Nanobody design review: a WYL domain-containing protein from Geomonas

The nanobody covered a surface of the Geomonas WYL domain-containing protein where helices met a patch of strands and loops, mixing hydrophobic side chains with charges of both signs. All structures were computed, and every change in binding was a model's prediction for the interface rather than a measurement.

Target sequence (possibly one domain of the protein): MATNKAEQIKEIVKASIWATPSVADQPSVRLVRWSVMQTTEGHQHFVGYNVDGREGRVSTEIQCFNPKTAQGLTRSGRIYQLVGPAGHDSDGLWVWNNLANARKLQWWDVTEEFQRLLRDEAE

Starting nanobody: QVQLQESGGGLVAAGGSLRLSCAASGNTSGVLEMGWYRQAPGKERELVASITIDGITNYADSVKGRFTISRDNAKNTVYLAMASLKPEDTAVYYCAAKALRADGPGYPDFIPRYYWGQGTQVTVSS

The two are predicted to dock like this:
């Protein structure tokens, strides 16, 4: 077992390069207790609980977001459907915190920005 | 795809000591945290102690000062040294591992996975 978090993450990514076809298996994700995190490079990520897969999850970079449907297209090609109110899923946040620490990312929570967009469309 | 094999449980008199072991095998890449949970009859499963790959530990208040979690990275094994055991510590003790997994080729999403052992009985007699 590797003793360094960054080395563990490199091993995970290396192993997943040969794993196929995960996007075809789940091309869309319904996400509850969702949050959105933004890095200093401007990349935004959904964090939450994938209802259908029954696991916490951190998406790839959000490429566009439609507040009328609450759907986001992410870099992997998956469509993320935000369901219910924003929240704090402990498993999704665990993933985010470990990734951010290992990659030495500076980031902040921008969930309120997305909540505002959704509220504005409902009115 | 992570197997956890527990050992070291048993019957012990109050005030005594036990040492639990849990060996992880299979695809252990990305296992960032391991630990022990326990479940007594009629109660919910509760965290006892956990340890990260960086050596950061966390203990339930009820066991602080009496239990010590440690790991041997070379053997993919965690240990729970239990001292000053009380009848209230009687439970099935489960080893758990929390792994970071990639979901997708190339630029993947990331997800957590939990793995559990079968449990080992610890009984503390008065």
């Amino acid at each position: 077992m590797a003793t360094n978090k960054a080395e563990q993450i490199k091993e995970i990514v290396k192993a997943s390069i040969w794993a196929t076809p995960s996007v075809a298996d789940q091309p869309s994700v319904r996400l509850v207790r969702w949050s959105v995190m933004q890095t200093t490079e401007g990349h935004q990520h959904f964090v939450g609980y994938n209802v259908d897969g029954r696991e916490g999850r951190v998406s790839t970079e959000i490429q566009c977001f439609n507040p009328k449907t609450a759907q986001g297209l992410t870099r992997s090609g998956r469509i993320y459907q935000l369901v219910g109110p924003a929240g704090h899923d402990s498993d999704g946040l665990w993933v985010w915190n470990n990734l951010a620490n290992a990659r030495k990312l500076q980031w902040w929570d921008v969930t309120e920005e997305f909540q505002r967009l959704l509220r504005d469309e409902a009115e | 795809q992570v197997q956890l094999q527990e050992s070291g449980g048993g019957l012990v008199a109050a005030g005594g000591s036990l040492r639990l072991s849990c060996a992880a095998s299979g695809n252990t890449s990305g296992v960032l945290e391991m630990g022990w949970y326990r479940q007594a009859p009629g109660k919910e499963r509760e965290l006892v102690a956990s340890i990260t790959i960086d050596g950061i530990t966390n203990y339930a208040d009820s066991v602080k000062g009496r239990f010590t979690i440690s790991r041997d990275n070379a053997k993919n094994t965690v240990y729970l040294a239990m001292a000053s055991l009380k009848p209230e510590d009687t439970a099935v003790y489960y080893c758990a591992a929390k792994a970071l997994r990639a979901d997708g080729p190339g630029y993947p999403d990331f997800i957590p996975r939990y793995y559990w052992g079968q449990g080992t009985q610890v009984t503390v007699s008065s």

Residues are numbered sequentially along each chain, not by an antibody scheme. At the start, the binder's CDR1 and CDR2 lay against the target's helices, while its long CDR3 reached across both helices and strands. Each variant was made from the best design so far and compared with it.

Variant 1. G104T + P112N was predicted to boost binding. In CDR3, Pro112 had rested against the target's Gly56, Asp91, Trp94 and Val95. Asn112 kept the helical contacts and added hydrogen bonds to Asp91 and, through both backbone and side chain, to the backbone of Gly56. Unlike proline, asparagine can donate hydrogen bonds, which probably suited this junction of strand and helix. Thr104 only grazed the target, and the binder's Lys98 lost its salt bridge to Asp91. Both mutations were carried forward.

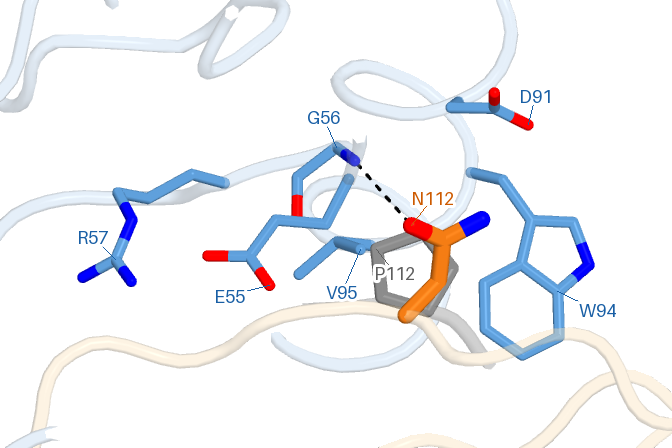
P112N near the target's Gly56, Asp91, Trp94 and Val95, with the old side chain gray, the new one orange and target residues blue. Here and below, any dashes link polar atoms that lie close in one sampled model; the text counts only contacts that most of the models share.

Variant 2. I53S + T104G was expected to enhance affinity. Ile53 in CDR2 had lain against the target's Asn4, Lys5 and Gln8, whereas neither Ser53 nor the restored Gly104 held a steady contact. Nearby, the binder's Asp103 gained a backbone hydrogen bond to the target's Arg78, and Asp109 settled against the same arginine. Glycine may have let CDR3 seat better, though the contacts did not clearly explain the gain. Both mutations were kept.

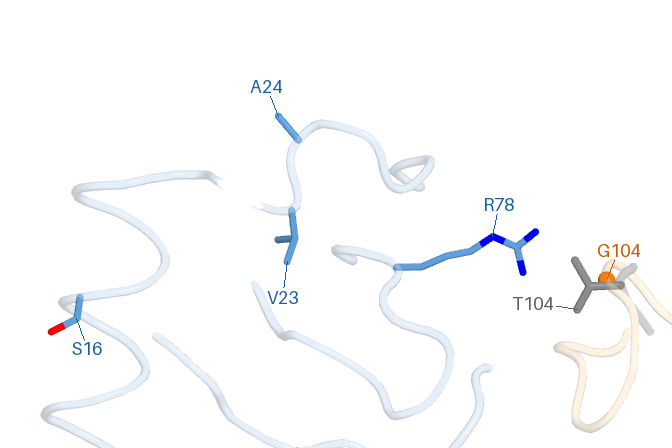
T104G with the target's Ser16, Val23, Ala24 and Arg78.

Variant 3. L32F + K98N gave a predicted gain. In CDR1, Leu32 had touched the target's Trp94 and Asn98; Phe32 also reached Lys5, Gln8 and Ile9, its larger ring apparently bridging the two helices. The binder's Ser29 and Gly30 formed hydrogen bonds to the target's Glu11 and Gln8, respectively. In CDR3, the binder's new Asn98 leaned on Trp94 as the lysine had. The ring offered the more visible explanation, but neither mutation was tested alone. This became the best design so far.

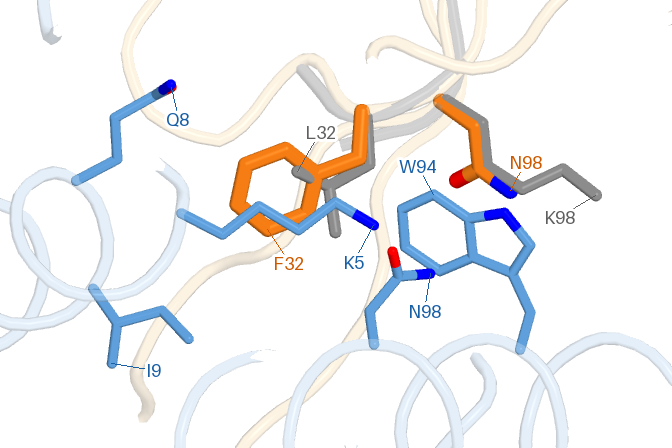
L32F + K98N with the target's Lys5, Gln8, Ile9, Trp94 and Asn98, the old binder laid onto the new pose.

Variant 4. F32K + A102P was predicted to diminish binding. Lys32 still met the target's Trp94 and Asn98 but gave up Lys5, Gln8 and Ile9, and Pro102 lost the contact alanine had made with the target's Ile12. The binder shifted, and its Ser29 and Gly30 hydrogen bonds disappeared. A flexible, positive side chain was probably a poor substitute for a ring beside the target's own lysine. The variant was dropped.

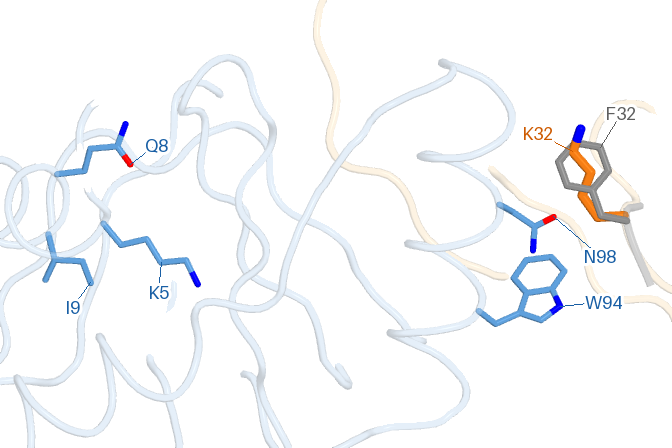
F32K with the target's Lys5, Gln8, Ile9, Trp94 and Asn98.

Variant 5. N98K + G104S was expected to be a weaker binder. The binder's Lys98 regained its salt bridge to the target's Asp91. However, Gly104 had been making a backbone hydrogen bond to the target's Ser16, and Ser104 merely brushed Val13 and Thr20. The binder's Ser29 and Gly30 hydrogen bonds were also lost. The recovered ion pair apparently did not make up for these losses, and neither mutation was kept.

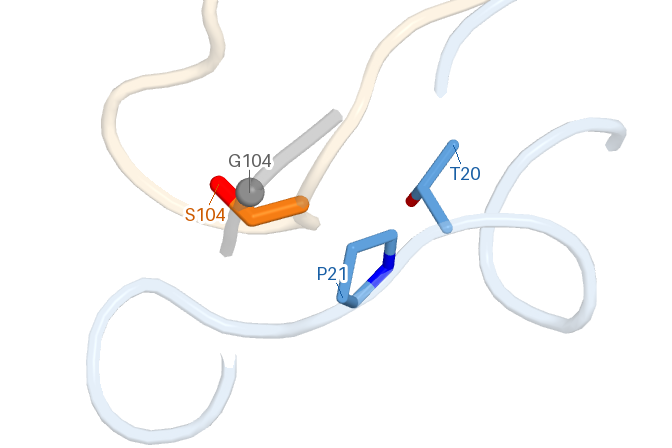
G104S with the target's Thr20 and Pro21.

Variant 6. F32T + E33I brought a large predicted loss. Thr32 replaced the ring's broad packing with a hydrogen bond to the target's Asn98. Ile33 still touched the target's Trp94 but could not hydrogen-bond to it as Glu33 had. The binder's Ser29 and Gly30 hydrogen bonds went too, as did the salt bridge from its Asp54 to the target's Lys5. Threonine was probably too small to span the helices, though either mutation could have contributed. Both were discarded.

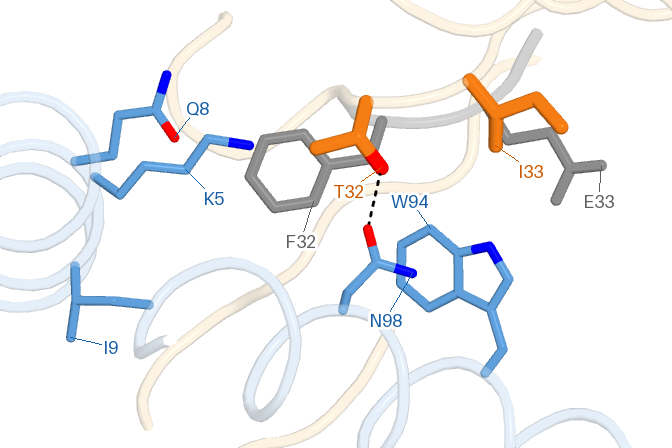
F32T + E33I with the target's Lys5, Gln8, Ile9, Trp94 and Asn98.

Variant 7. G30P + N98D was predicted to be very harmful. Pro30 lost glycine's backbone hydrogen bond to the target's Gln8, and the binder's Phe32 came away from Lys5 and Gln8. Proline's rigid backbone may have distorted CDR1. The binder's Asp98 stayed against the target's Trp94, but put a negative charge where lysine had paired with the target's Asp91, a possible further cost. Neither was retained.

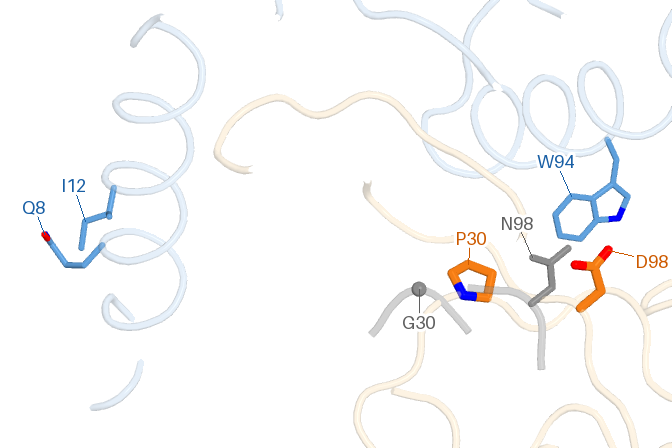
G30P + N98D with the target's Gln8, Ile12 and Trp94.

Variant 8. S29I + D109N was expected to reduce affinity sharply. The complex could not be modelled with confidence, so the new contacts were unknown. The binder's Asp109 had formed salt bridges with the target's Arg57 and Arg78, and hydrogen bonds to Tyr80 and the Thr60 backbone. Asparagine kept the shape without the charge, suggesting that charge mattered here, although Ile29 also removed the hydroxyl that had faced the target's Glu11. The variant was set aside.

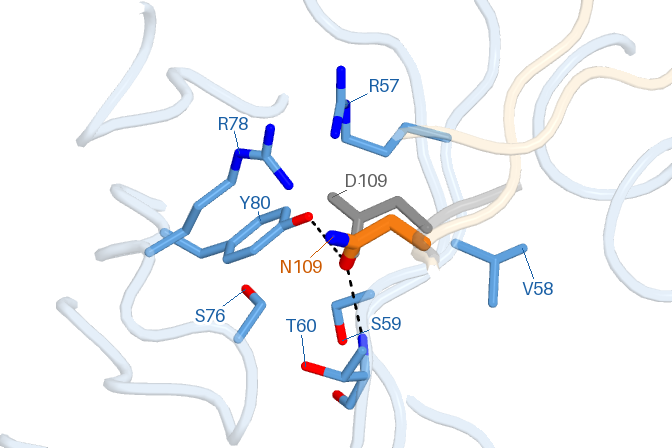
D109N with the target's Arg57, Ser59, Thr60, Arg78 and Tyr80.

Variant 9. L100F + D109Q was predicted to diminish binding greatly, and yielded no reliable model of the complex. The binder's Leu100 had nestled among the target's Ile9, Ile12, Trp94 and Val95, where phenylalanine may have been too bulky. Gln109 offered a longer, neutral side chain to the target's arginines. Either could have been responsible, and both were dropped.

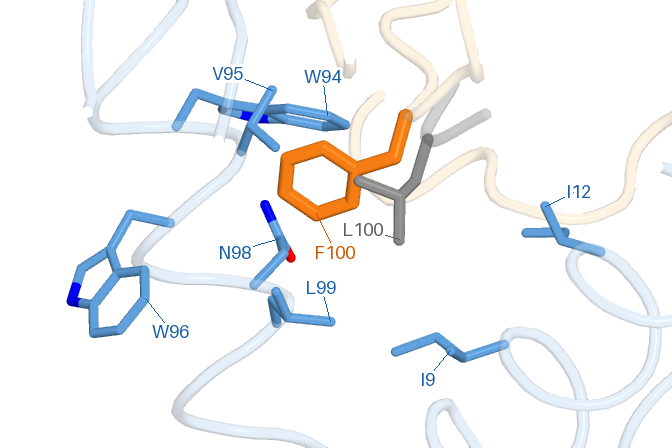
L100F with the target's Ile9, Ile12, Trp94 and Val95, the variant laid onto the earlier design's pose.

Variant 10. L100E + I111S was expected to be a much weaker binder, and its placement on the target was uncertain. In the previous arrangement, Glu100 would have buried a charge among hydrophobic side chains, which is usually costly. Ser111 removed most of the nonpolar surface that isoleucine had laid against the target's Glu55 and Arg57. Neither mutation was carried forward.

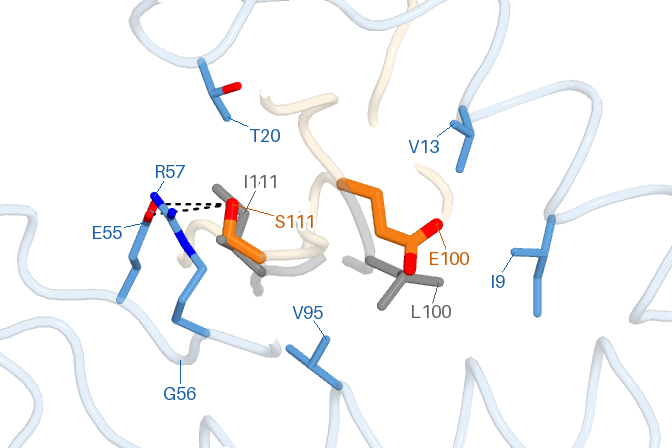
L100E + I111S with the target's Ile9, Val13, Glu55, Arg57 and Val95.

Variant 11. D54S + N112S gave a large predicted loss. Ser54 lost the aspartate's salt bridge to the target's Lys5. Ser112 preserved the hydrogen bonds to the target's Gly56 and the contact with Trp94, but no longer engaged Asp91 or Val95. Serine seemed too short to link strand and helix as asparagine had. With the binder's Ser29 and Gly30 hydrogen bonds also gone, no single cause could be assigned. The variant was discarded.

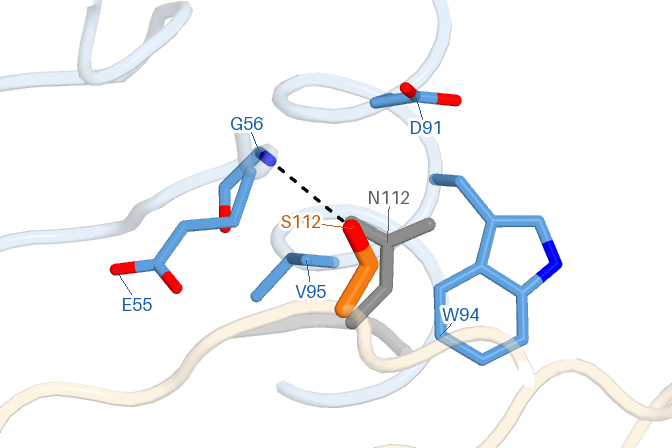
N112S with the target's Glu55, Gly56, Asp91, Trp94 and Val95.

Variant 12. R101D + D103Q was predicted to be strongly harmful. The binder's position 101 only skimmed the target's Ile12, before and after. Asp103 had formed salt bridges with the target's Arg57 and Arg78, while Gln103 managed just a hydrogen bond to Arg57. The binder's Arg113 also lost its salt bridge to the target's Glu55. Pairing with the arginines probably outweighed Asp103's unfavorable closeness to Glu55, though the charge reversal at 101 may have added to the loss. Both mutations were dropped.

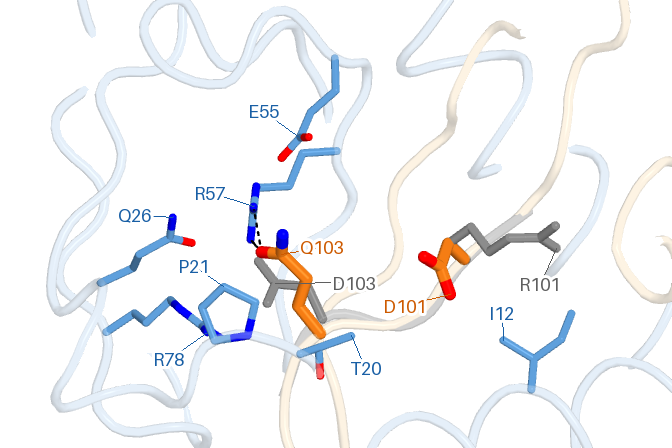
R101D + D103Q with the target's Ile12, Glu55, Arg57 and Arg78.

Variant 13. N98T + D109P was expected to reduce affinity severely, with no dependable binding geometry. Pro109 removed the carboxylate that had paired with the target's Arg57 and Arg78, and would also have constrained CDR3. The effect of Thr98, replacing a binder residue that had rested on the target's Trp94, could not be separated out. Neither was kept.

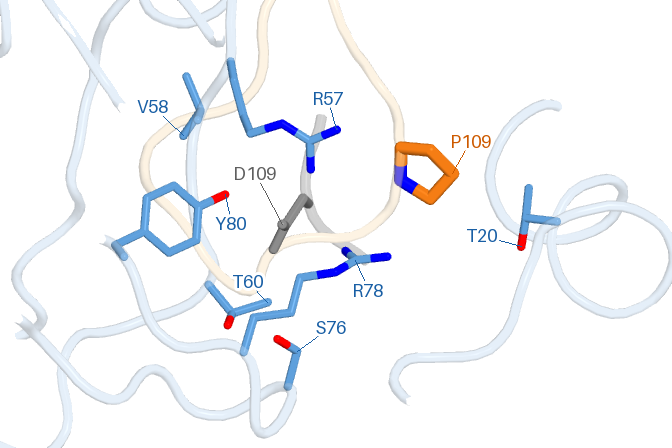
D109P with the target's Arg57, Thr60, Arg78 and Tyr80, the variant laid onto the earlier design's pose.

Variant 14. V31S + A99V was predicted to diminish binding markedly. Val31 had only grazed the target's Gln8, and Ser31 grazed Trp94 and Asn98 instead; the binder's position 99 remained in faint contact with Trp94. Yet the binder shifted and lost its Ser29 and Gly30 hydrogen bonds. Such marginal contacts did not explain the result, and these residues may instead have supported the shape of the loops. The variant was set aside.

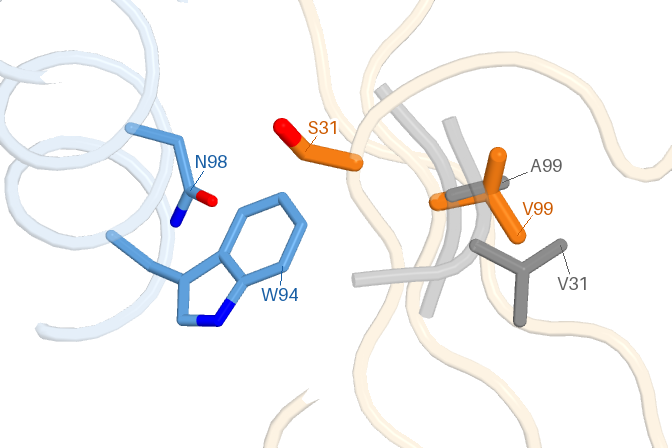
V31S + A99V with the target's Trp94 and Asn98, the old binder laid onto the new pose.

Variant 15. D54E + Y107E was predicted to be harmless, leaving binding about the same. Glu54 preserved the salt bridge to the target's Lys5. Tyr107 had lain against the target's Thr60 and Arg75 and hydrogen-bonded to Glu61; Glu107 traded these for a salt bridge to Arg75, apparently a fair exchange. The best design so far was retained.

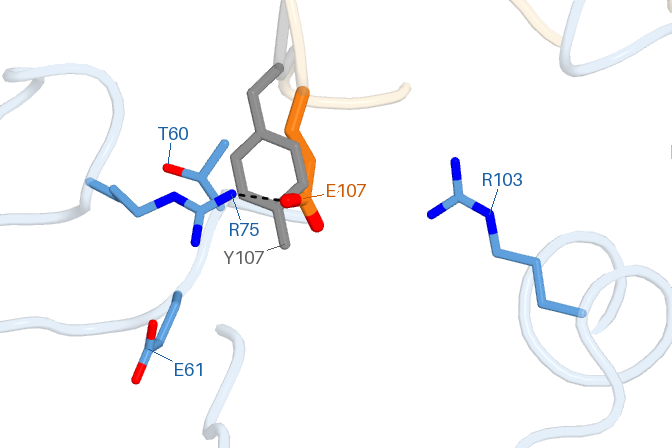
Y107E with the target's Thr60, Glu61, Arg75 and Arg103.

Variant 16. S53I + I111V was expected to leave affinity essentially unchanged. Ile53 pressed against the target's Lys5, which serine had hardly reached, and Val111 kept isoleucine's contacts with the target's Glu55 and Arg57. A slightly smaller branched side chain seemed sufficient at 111. The result also hinted that variant 2 owed more to glycine at 104 than to serine at 53. Neither mutation was adopted.

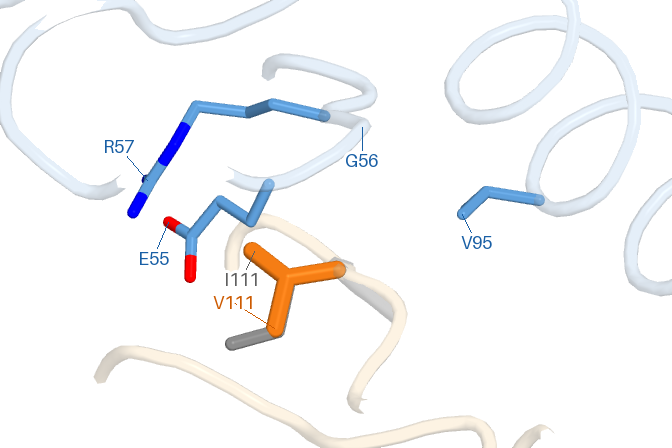
I111V with the target's Glu55, Gly56, Arg57 and Val95.

Variant 17. L100I + F110V produced a large predicted loss. Ile100 met the target's Trp94 and Asn98 but lost leucine's contacts with Ile9, Ile12 and Val95. Val110 kept the backbone hydrogen bond to the target's Val58 and touched Val95 and Leu99, but no longer reached Ile9, Val13 or Arg103 as the ring had. Both replacements were hydrophobic, so size and shape probably mattered as well. They were discarded.

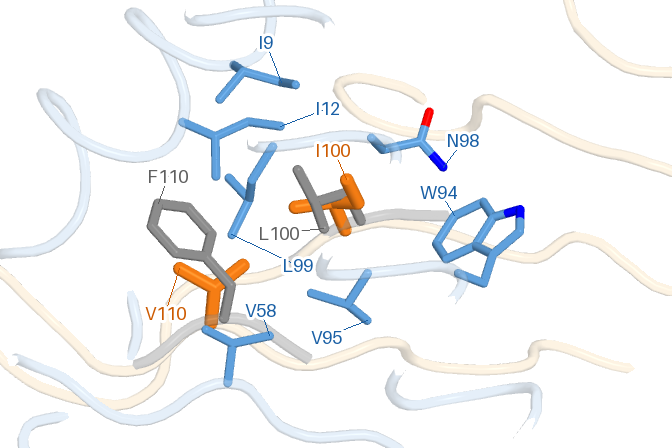
L100I + F110V with the target's Ile9, Ile12, Val58, Trp94, Val95 and Leu99.

Variant 18. G104M + D109Y was expected to be a far weaker binder, and no convincing complex emerged. Met104 added bulk where glycine's backbone had hydrogen-bonded to the target's Ser16, and Tyr109 put a large neutral ring in place of the charge facing the target's Arg57 and Arg78. Both plausibly disturbed CDR3, and neither was kept.

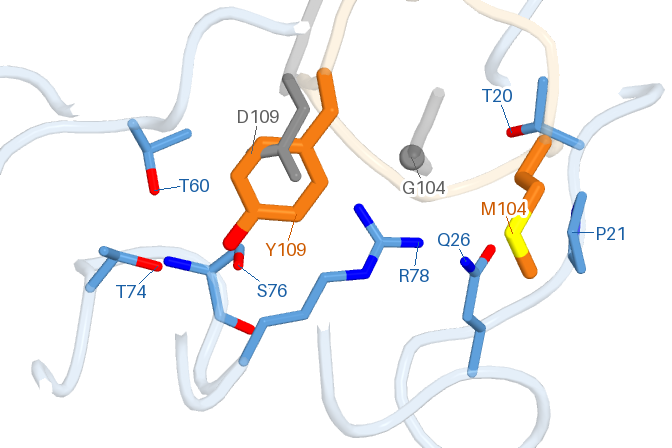
G104M + D109Y with the target's Thr20, Gln26, Thr60 and Arg78, the variant laid onto the earlier design's pose.

The best design overall was variant 3, which differed from the start by L32F + I53S + K98N + P112N. Its interface was modelled with confidence, and it was predicted to bind far better than the starting nanobody.

Final sequence: QVQLQESGGGLVAAGGSLRLSCAASGNTSGVFEMGWYRQAPGKERELVASITSDGITNYADSVKGRFTISRDNAKNTVYLAMASLKPEDTAVYYCAANALRADGPGYPDFINRYYWGQGTQVTVSS

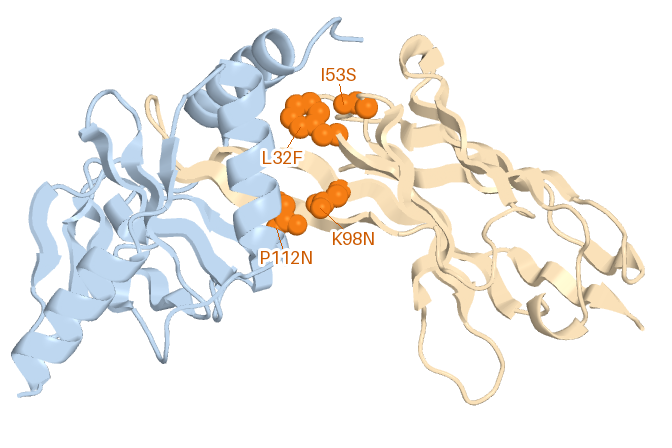
The whole final complex, with the target pale blue, the binder pale orange and side chains that differ from the start as orange spheres.

Because mutations came in pairs, preferences at single positions remained inferences. On the target's helices, the predictions favored well-fitted hydrophobic side chains from the binder: Leu100 among Ile9, Ile12, Trp94 and Val95, Phe110 against Ile9, Val13 and Leu99, and Phe32 reaching from Gln8 to Trp94. At the target's Arg57 and Arg78, they favored aspartates at binder positions 103 and 109; every variant that replaced Asp109 lost a confidently modelled complex.

The predictions also favored the binder's Asn112 for linking the target's Gly56 and Asp91, an acid at 54 facing the target's Lys5, asparagine at binder position 98 and glycine at 104. In CDR1, they favored keeping Ser29, Gly30 and Glu33, which hydrogen-bonded to the target's Glu11, Gln8 and Trp94, respectively. The binder appeared to tolerate serine or isoleucine at 53, tyrosine or glutamate at 107, and isoleucine or valine at 111. The changes to avoid, on these predictions, were neutralizing those acids, shrinking either phenylalanine, altering the shape or charge of Leu100, and putting proline at 30.